# Side-chain preferences of a nanobody designed against 6-phosphogluconolactonase

The target is 6-phosphogluconolactonase from Sulfobacillus, an enzyme of the pentose phosphate pathway. Its site comprises a strand near the N-terminus, part of a helix, and neighbouring loops, including a stretch near the C-terminus.

Target sequence: MSDPILHVGPTTPDTIHDLAQWLCQEAELAIRDRGRFLLALSGGSTPRQLYTLLAEPSWQQRLDWAHTLVFFSDERDVPPTHPDSNFKMASDALLSHLNPVPQAIYRWHTEYSPAMALADYRHHLTLDNTLPVPPTLDVVLLGLGPEGHTASLFPDRPVLDSEDIVSHTYVPTHNSWRYTFTLPLLNASRHIAFLVTGSEKQEIIDQIFTHQAAVPASMIHPVPGDVHWFLDSASAQRLNPNILPS

Starting nanobody, 125 residues: EVQLVESGGGVVQPGGSLRLSCAASGFTFSRYAMYWYRQAAGIERELIASIFEGGSTYYVDSVKGRFTISRDNSENTMYLQMNSLRAEDTGLYYCAKSRFRIRSDDPPVGIVGYWGQGTLVTVSS

In silico complex, binder last:
């Protein structure tokens, strides 16, 4: 397994700029080599800042949205207009502002029965059965919870053992149902990009990198793909080289 | 197996110079942050300089302006040029490799994964 790549910015805005620049470079390569860019977005307040940046006029033109297909790595089981919807947040911050529009925007159809919503999303992820199962996405953006969850993959939940590429799963700690990418799909991706900022994340980052904690985020090992972690100084505070190895 | 072999230590007068080398093997040298640490008698190892994948550097205040870290990726070798040496620079100098790839020089983050055996520098009149 290749080692993860850590990108640490001095501040949250610097880290977001680094990720945005890296994202545009990866989109350019994917489109040059394969004709399209398959991008999965996440929810959360830090990704919203990234989306706001990418929506700025000077940034919109750095990424070829007309050759980009947009997916969501997880979604709350609520209507797409609900304030908790990841699609609503991403649309308000980025997707509704894009000109030109993305080649495709594939939201979770949470208004369907779960079986139909999963079947619909599998169909989109394979580009109407033109891609293998699991498909290889180009970039999947992910966050990190304080307990090490990512997407809607929580510690000690049955979804971690799924052999499907997507799942509908209950999250007891949030009392909510979620649609989520699974480990088989994440581990088939070209680039996993974790965006993790703020001092409240310093303990879980230390547990993952210093103590090799067995948490959902640390189960993501794409092959031959890679894993990038975009951190700020606050989230990486315990990764100081003056600290002797444990 | 990762191996880090330091050389170039010795005895030198105050105000003198030494150049340390760290020969690295068993990993893709150009992809990893590398560090110099030193350990004086009775003191914990302290970081003194870092060099990152892109060639950017970091120095602690006590050596800034006197020491220069560098790397030659074609020779898999890191260097420490030490000038204007002082008695307090006496100690065992360790080459170190980061555990993970790190694309940052500000802040200087890292976790040491591997150490060399050390090379002794003595600054005495």
């Amino acid at each position: 397994m290749s080692d993860p790549i850590l990108h640490v910015g001095p501040t949250t805005p610097d880290t977001i700029h680094d990720l945005a620049q890296w994202l545009c470079q990866e989109a350019e390569l994917a489109i040059r080599d394969r004709g399209r860019f398959l991008l999965a977005l996440s929810g959360g307040s830090t990704p919203r800042q990234l989306y706001t940046l990418l929506a700025e006029p000077s940034w919109q033109q750095r990424l070829d949205w007309a050759h980009t297909l947009v997916f969501f790595s997880d979604e709350r089981d609520v209507p797409p207009t609900h304030p908790d919807s990841n699609f609503k947040m991403a649309s308000d911050a980025l997707l509704s502002h894009l000109n030109p529009v993305p080649q495709a925007i594939y939201r979770w159809h949470t208004e369907y029965s779960p079986a139909m919503a999963l079947a619909d999303y599998r169909h989109h992820l394979t580009l109407d059965n033109t891609l293998p199962v699991p498909p290889t996405l180009d970039v999947v953006l992910l966050g990190l919870g304080p307990e090490g969850h990512t997407a809607s993959l929580f510690p000690d939940r049955p979804v971690l053992d799924s052999e499907d590429i997507v799942s509908h799963t209950y999250v007891p700690t949030h009392n909510s149902w979620r649609y989520t990418f699974t480990l088989p799909l994440l581990n088939a991706s070209r680039h996993i990009a974790f965006l993790v900022t703020g001092s409240e994340k310093q303990e879980i980052i230390d547990q993952i990198f210093t103590h090799q904690a067995a948490v959902p985020a640390s189960m993501i090992h794409p092959v031959p793909g890679d894993v990038h972690w975009f951190l700020d100084s606050a989230s990486a505070q315990r990764l100081n080289p003056n600290i002797l190895p444990s | 197996e990762v191996q880090l072999v330091e050389s170039g230590g010795g005895v030198v007068q105050p105000g003198g110079s030494l150049r340390l080398s760290c020969a690295a093997s068993g990993f893709t040298f150009s992809r990893y942050a590398m560090y110099w640490y030193r350990q004086a008698a009775g003191i914990e190892r302290e970081l003194i300089a870092s060099i990152f994948e892109g060639g950017s550097t970091y120095y602690v205040d006590s050596v800034k302006g006197r020491f220069t870290i560098s790397r030659d990726n074609s020779e898999n070798t890191m260097y420490l040029q030490m000038n204007s040496l002082r008695a307090e620079d006496t100690g065992l100098y360790y080459c170190a490799k980061s555990r993970f790839r790190i694309r940052s020089d500000d802040p200087p983050v890292g976790i040491v994964g591997y150490w060399g055996q050390g090379t002794l520098v003595t600054v005495s009149s």

Every structure and binding effect described here is predicted by computation, not measured. Numbering is sequential along each chain and follows no antibody scheme.

Initially, the binder's third complementarity-determining region (CDR3) pairs with the backbone of target Leu6 and Leu239, while its framework meets target Pro241 and Leu244. Each mutant is made from the running best, at first the starting design.

## 1. Phe100 to Val and Asp106 to Tyr

Engineered into the running best, these CDR3 edits tighten predicted binding. Val100 keeps the phenylalanine's contacts with target Pro4 and Phe209 and adds Leu6. Where Asp106 only grazes the surface, Tyr106 rests on target Val8, Pro10 and Ser233. Both plausibly suit these largely nonpolar patches, though their contributions cannot be separated. Both are carried forward.

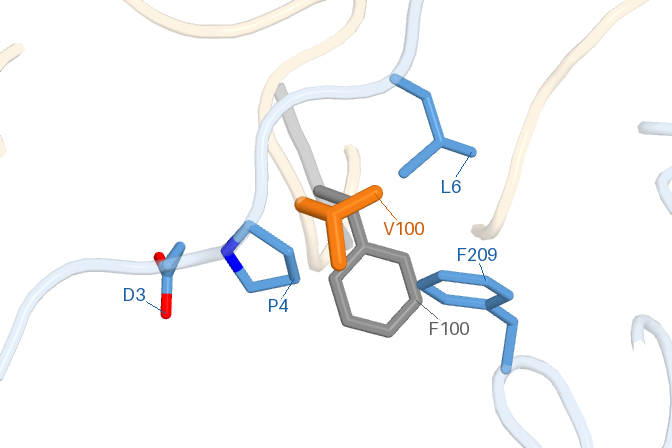
Binder Phe100 to Val, with the old side chain gray, the new one orange, and target Asp3, Pro4, Leu6 and Phe209 blue. In every panel, a dashed line is a polar contact in that particular model; the description keeps to bonds found in a majority of the models.

## 2. Arg99 to Phe and Ile102 to Tyr

Relative to the running best, this CDR3 mutant is predicted to bind far worse. Beforehand, Arg99 hydrogen-bonds to the backbone of target Phe209 and lies against Gln212, while binder Ile102 brushes target Leu6. Phenylalanine's side chain cannot donate that bond, but the mutant has no reliable placement, so the cause remains uncertain.

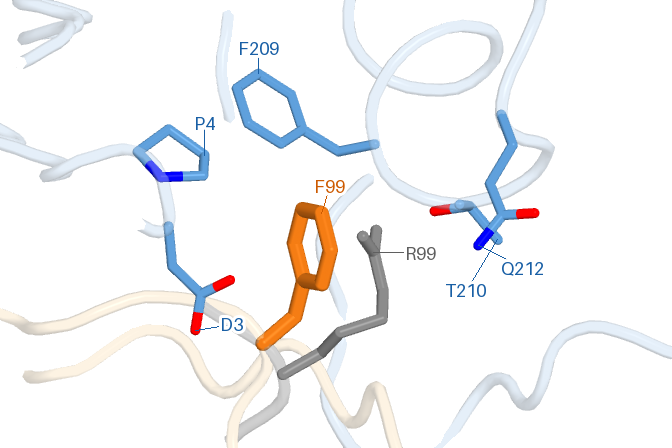
Binder Arg99 to Phe, with target Phe209, Thr210 and Gln212.

## 3. Val109 to Leu and Gly110 to Met

The computed verdict on these CDR3 edits is weaker binding. Leu109 meets target Val8 as valine does. Met110 retains the backbone bond to target Leu239 and reaches Pro241, but binder Tyr37 loses its hydrogen bond to that proline's backbone. The added bulk may displace the framework.

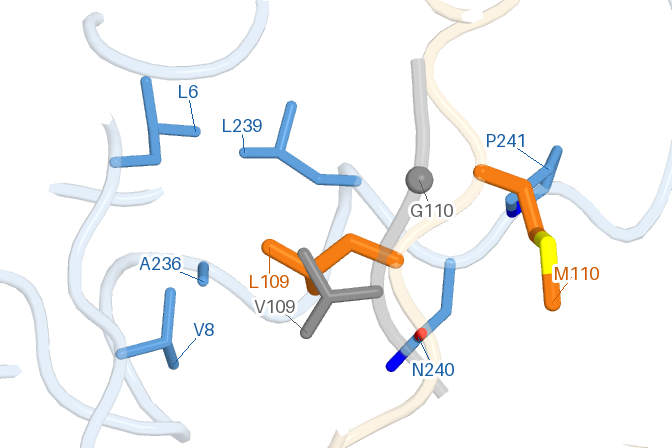
Binder Val109 to Leu and Gly110 to Met, with target Val8, Leu239 and Pro241.

## 4. Arg101 to Tyr and Arg103 to Ser

These CDR3 edits seem to hurt predicted binding severely. Both arginines bond backbone to backbone with target Leu6 and lie over Ile5, with Arg103 also covering target His7. Their long side chains may support the strand pairing, although no dependable mutant complex is available for comparison.

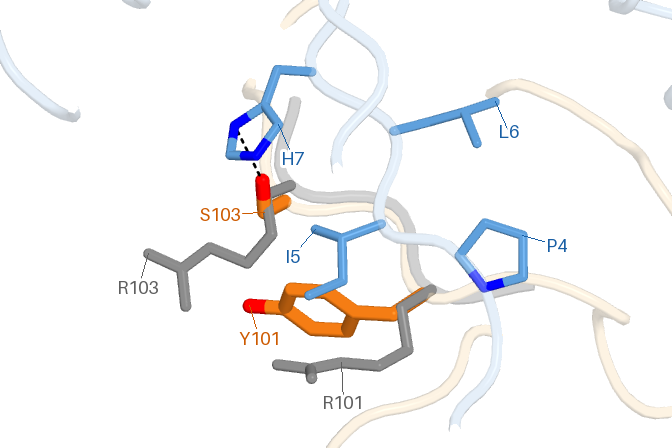
Binder Arg101 to Tyr and Arg103 to Ser, with target Pro4 through His7.

## 5. Tyr58 to Asn and Pro108 to Leu

This mutant is expected to associate with the target more readily than the running best. Binder position 58, in CDR2, makes no lasting contact in either form. In CDR3, Pro108 sits against target Pro241, whereas Leu108 only skims target Leu239, Asn240 and Pro241. The contacts do not explain the gain. Both edits are carried forward.

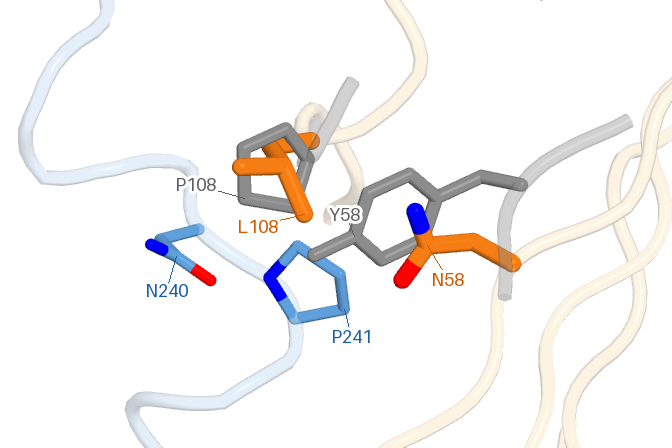
Binder Pro108 to Leu and Tyr58 to Asn, with target Asn240 and Pro241.

## 6. Lys97 to Leu

Introduced into the running best, this edit at the base of CDR3 loosens modelled binding. Lys97 lightly touches target Asp3, while leucine makes no persistent contact. Losing a positive charge near that carboxylate may account for the decline.

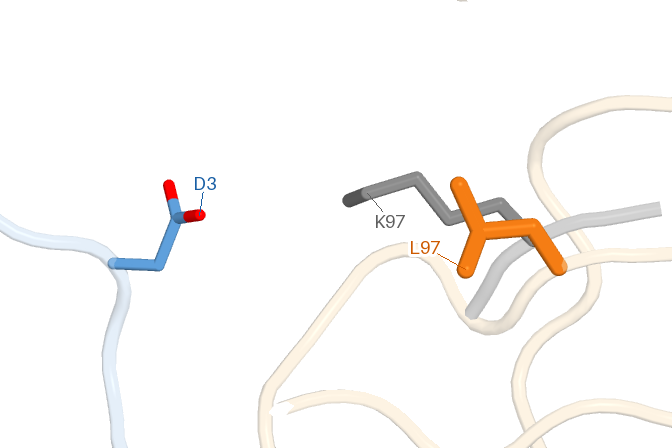
Binder Lys97 to Leu, with target Asp3.

## 7. Arg101 to Gly and Gly110 to Val

Compared with the running best, this mutant is predicted to bind much worse. Both positions keep their backbone bonds, but Gly101 no longer covers target Ile5. Val110 meets target Pro241, while binder Tyr37 and Ser104 release target Leu244 and Val8, respectively. Greater flexibility at 101 and crowding at 110 could each contribute.

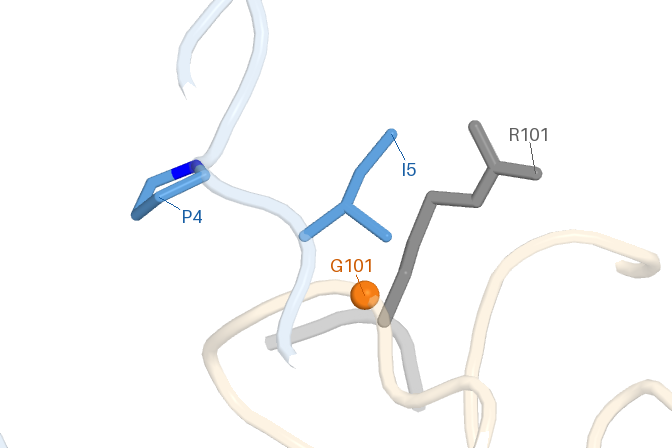
Binder Arg101 to Gly, with target Pro4 and Ile5.

## 8. Gly110 to Leu and Ile111 to Met

For this CDR3 pair, the verdict is greatly worsened predicted binding. In the running best, Gly110 bonds to the backbone of target Leu239, and Ile111 nestles against target Phe209 and Leu239. The mutant cannot be placed with confidence, perhaps because this close approach leaves little room for longer side chains.

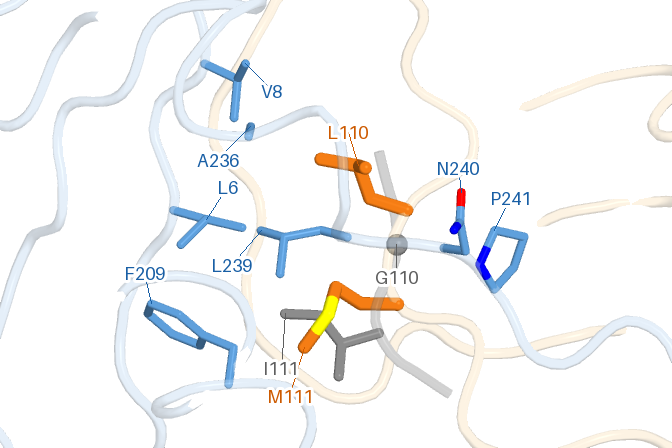
Binder Gly110 to Leu and Ile111 to Met, with target Phe209, Leu239 and Pro241.

## 9. Tyr32 to Asn

This CDR1 edit appears to hurt computed binding. Tyr32 lies against target Asp3 and hydrogen-bonds to it, whereas Asn32 scarcely reaches it, presumably being too short. Binder Lys97 gains a salt bridge to that aspartate, but binder Tyr37 and Leu47 lose their hold on target Pro241.

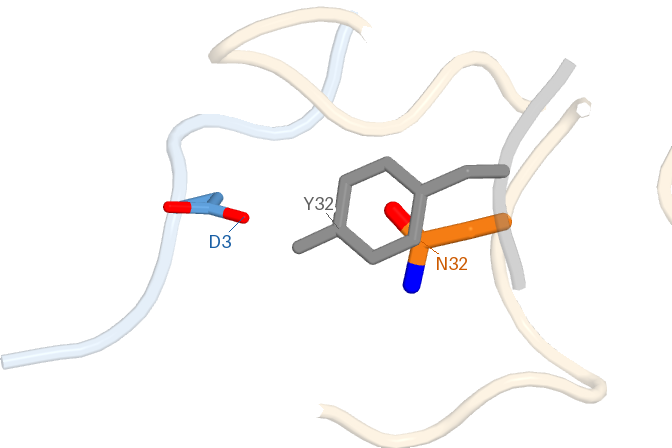
Binder Tyr32 to Asn, with target Asp3.

## 10. Tyr106 to Ile and Ile111 to Val

This mutant is predicted to associate about as readily as the running best, which stays unchanged. Ile106 keeps target Val8 and trades Pro10 and Ser233 for Ile243. The smaller Val111 keeps target Phe209 but loses Leu239. New contacts from binder Leu108 to target Leu6 and Val8 may offset these losses and others in the framework.

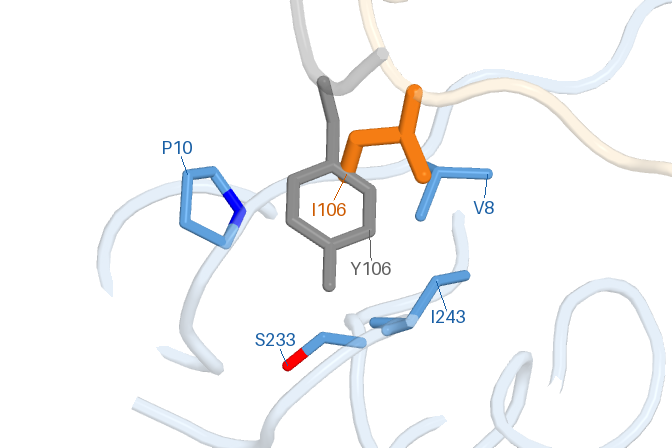
Binder Tyr106 to Ile, with target Val8, Pro10, Ser233 and Ile243.

## 11. Ile102 to Ser

Built into the running best, this CDR3 edit weakens predicted binding. Either residue only grazes target Leu6, yet the binder shifts, and its Tyr37 and Val109 lose contacts with target Pro241 and Val8, respectively. The branched, nonpolar isoleucine may help hold the loop's shape.

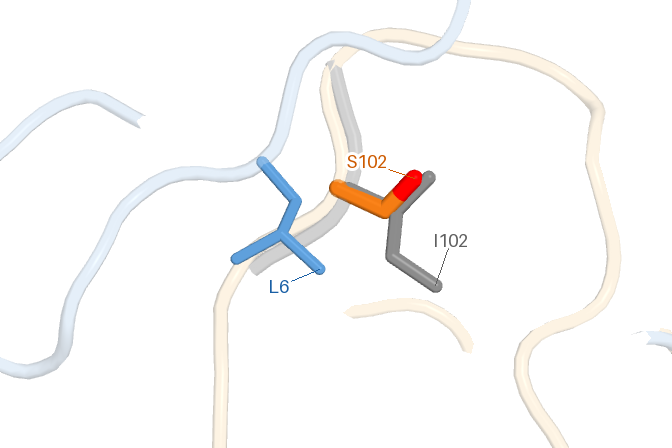
Binder Ile102 to Ser, with target Leu6.

## 12. Arg99 to Gln and Ser104 to Ala

Against the running best, this CDR3 mutant is expected to bind far worse. Gln99 loses the hydrogen bond to the backbone of target Phe209, and Ala104, lacking a hydroxyl, loses the one to the backbone of target Val8. Either loss could loosen the loop.

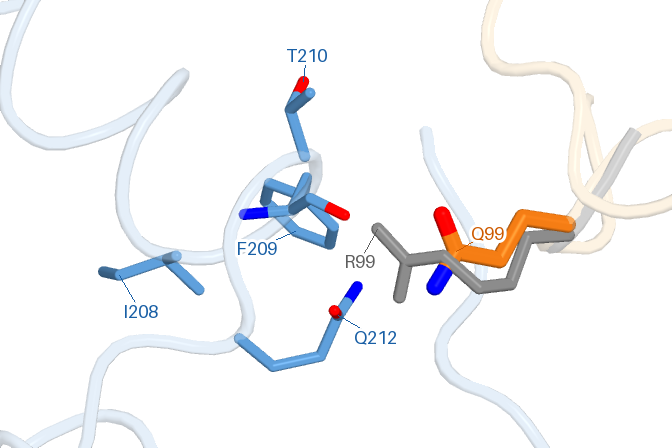
Binder Arg99 to Gln, with target Phe209, Thr210 and Gln212.

## 13. Gly110 to Arg

The modelled verdict on this single edit is poorer binding. Arg110 preserves the backbone bond to target Leu239 and leans on Pro241, while binder Tyr37 and Leu47 lose that proline. Methionine and valine here also accompany lost Tyr37 contacts, suggesting that a side chain competes with the framework for space. This explanation is incomplete, since mutant 10 tolerates the same framework losses.

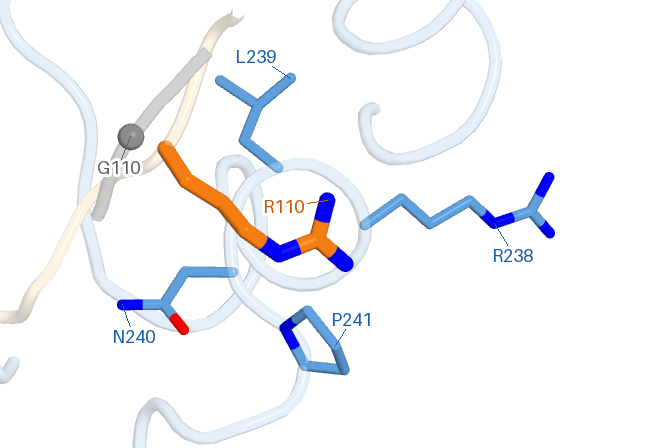
Binder Gly110 to Arg, with target Arg238 through Pro241.

## 14. Arg99 to Leu and Arg101 to Lys

These edits seem to damage predicted binding heavily. Lys101 reproduces the arginine's contacts with target Pro4, Ile5 and Leu6, whereas Leu99 forfeits the hydrogen bond and close contact with target Phe209. Position 99 is the likelier cause, though neither edit is tested alone.

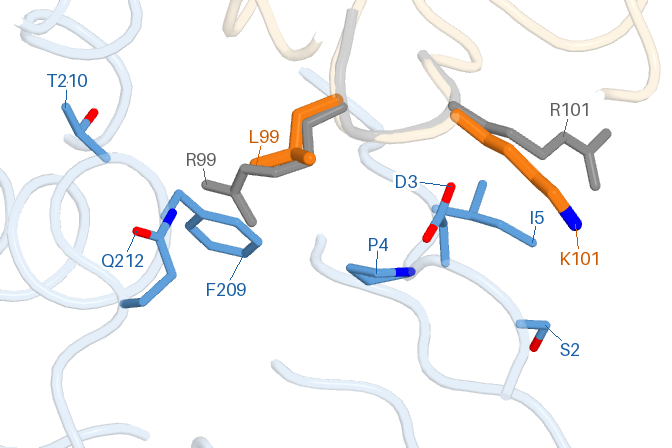
Binder Arg99 to Leu and Arg101 to Lys, with target Pro4, Ile5 and Phe209.

## 15. Pro107 to Val

This CDR3 mutant is predicted to associate more readily than the running best. Pro107 has no stable contact there, whereas Val107 settles against target Val8, Pro10 and Ser233. Binder Tyr106 cedes target Val8 and Pro10, Val100 leaves target Phe209, and Leu108 gains target Pro241. Removing proline's ring may let the loop present a compact nonpolar group to this patch. The edit is kept.

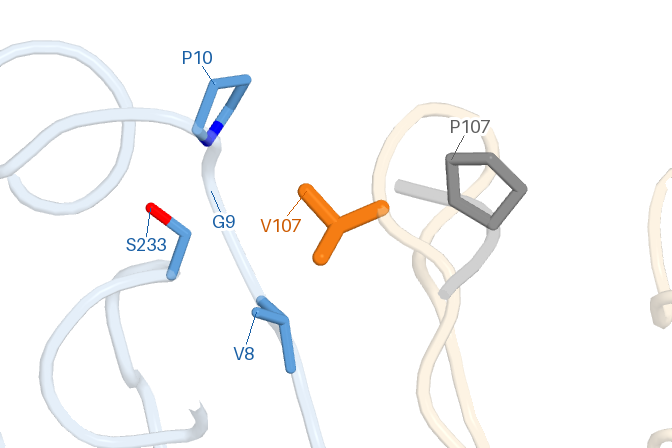
Binder Pro107 to Val, with target Val8, Gly9, Pro10 and Ser233.

## The resulting design and the target's preferences

Mutant 15 is the overall best, carrying Tyr58 to Asn, Phe100 to Val, Asp106 to Tyr, Pro107 to Val and Pro108 to Leu. Its predicted binding is far better than that of the starting design, with moderate confidence in the interface.

Final sequence: EVQLVESGGGVVQPGGSLRLSCAASGFTFSRYAMYWYRQAAGIERELIASIFEGGSTNYVDSVKGRFTISRDNSENTMYLQMNSLRAEDTGLYYCAKSRVRIRSDYVLVGIVGYWGQGTLVTVSS

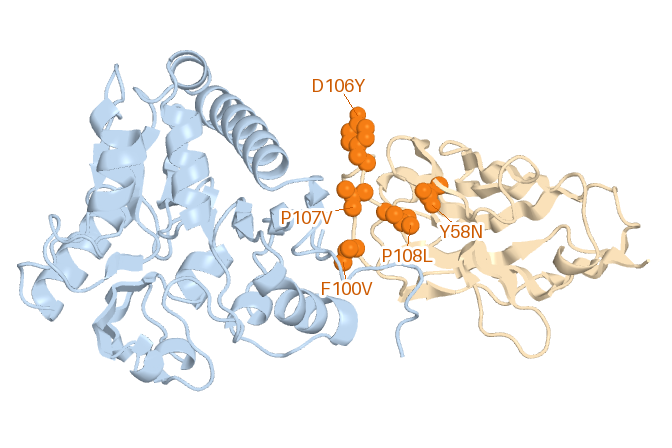
The final complex, with the target pale blue, the binder pale orange and the changed side chains as orange spheres.

The predictions favor a CDR3 whose backbone pairs with target Pro4 and Leu6 through binder positions 101 and 103, and with target Leu239 through Gly110. Branched nonpolar side chains at binder positions 100, 107, 109 and 111 cover the hydrophobic surface around target Leu6, Val8, Pro10 and Phe209, although only Val107 has an isolated benefit. Framework Tyr37 and Leu47 meet target Pro241, and framework Arg45 and Trp115 meet target Leu244.

Among polar groups, the predictions favor binder Tyr32 and Lys97 near target Asp3 and, on evidence from paired edits, Arg99 as a donor to the backbone of target Phe209. They argue against adding a side chain at binder position 110, replacing Ile102 with a small polar residue, or removing the arginines at 99, 101 and 103, whose individual contributions remain unresolved.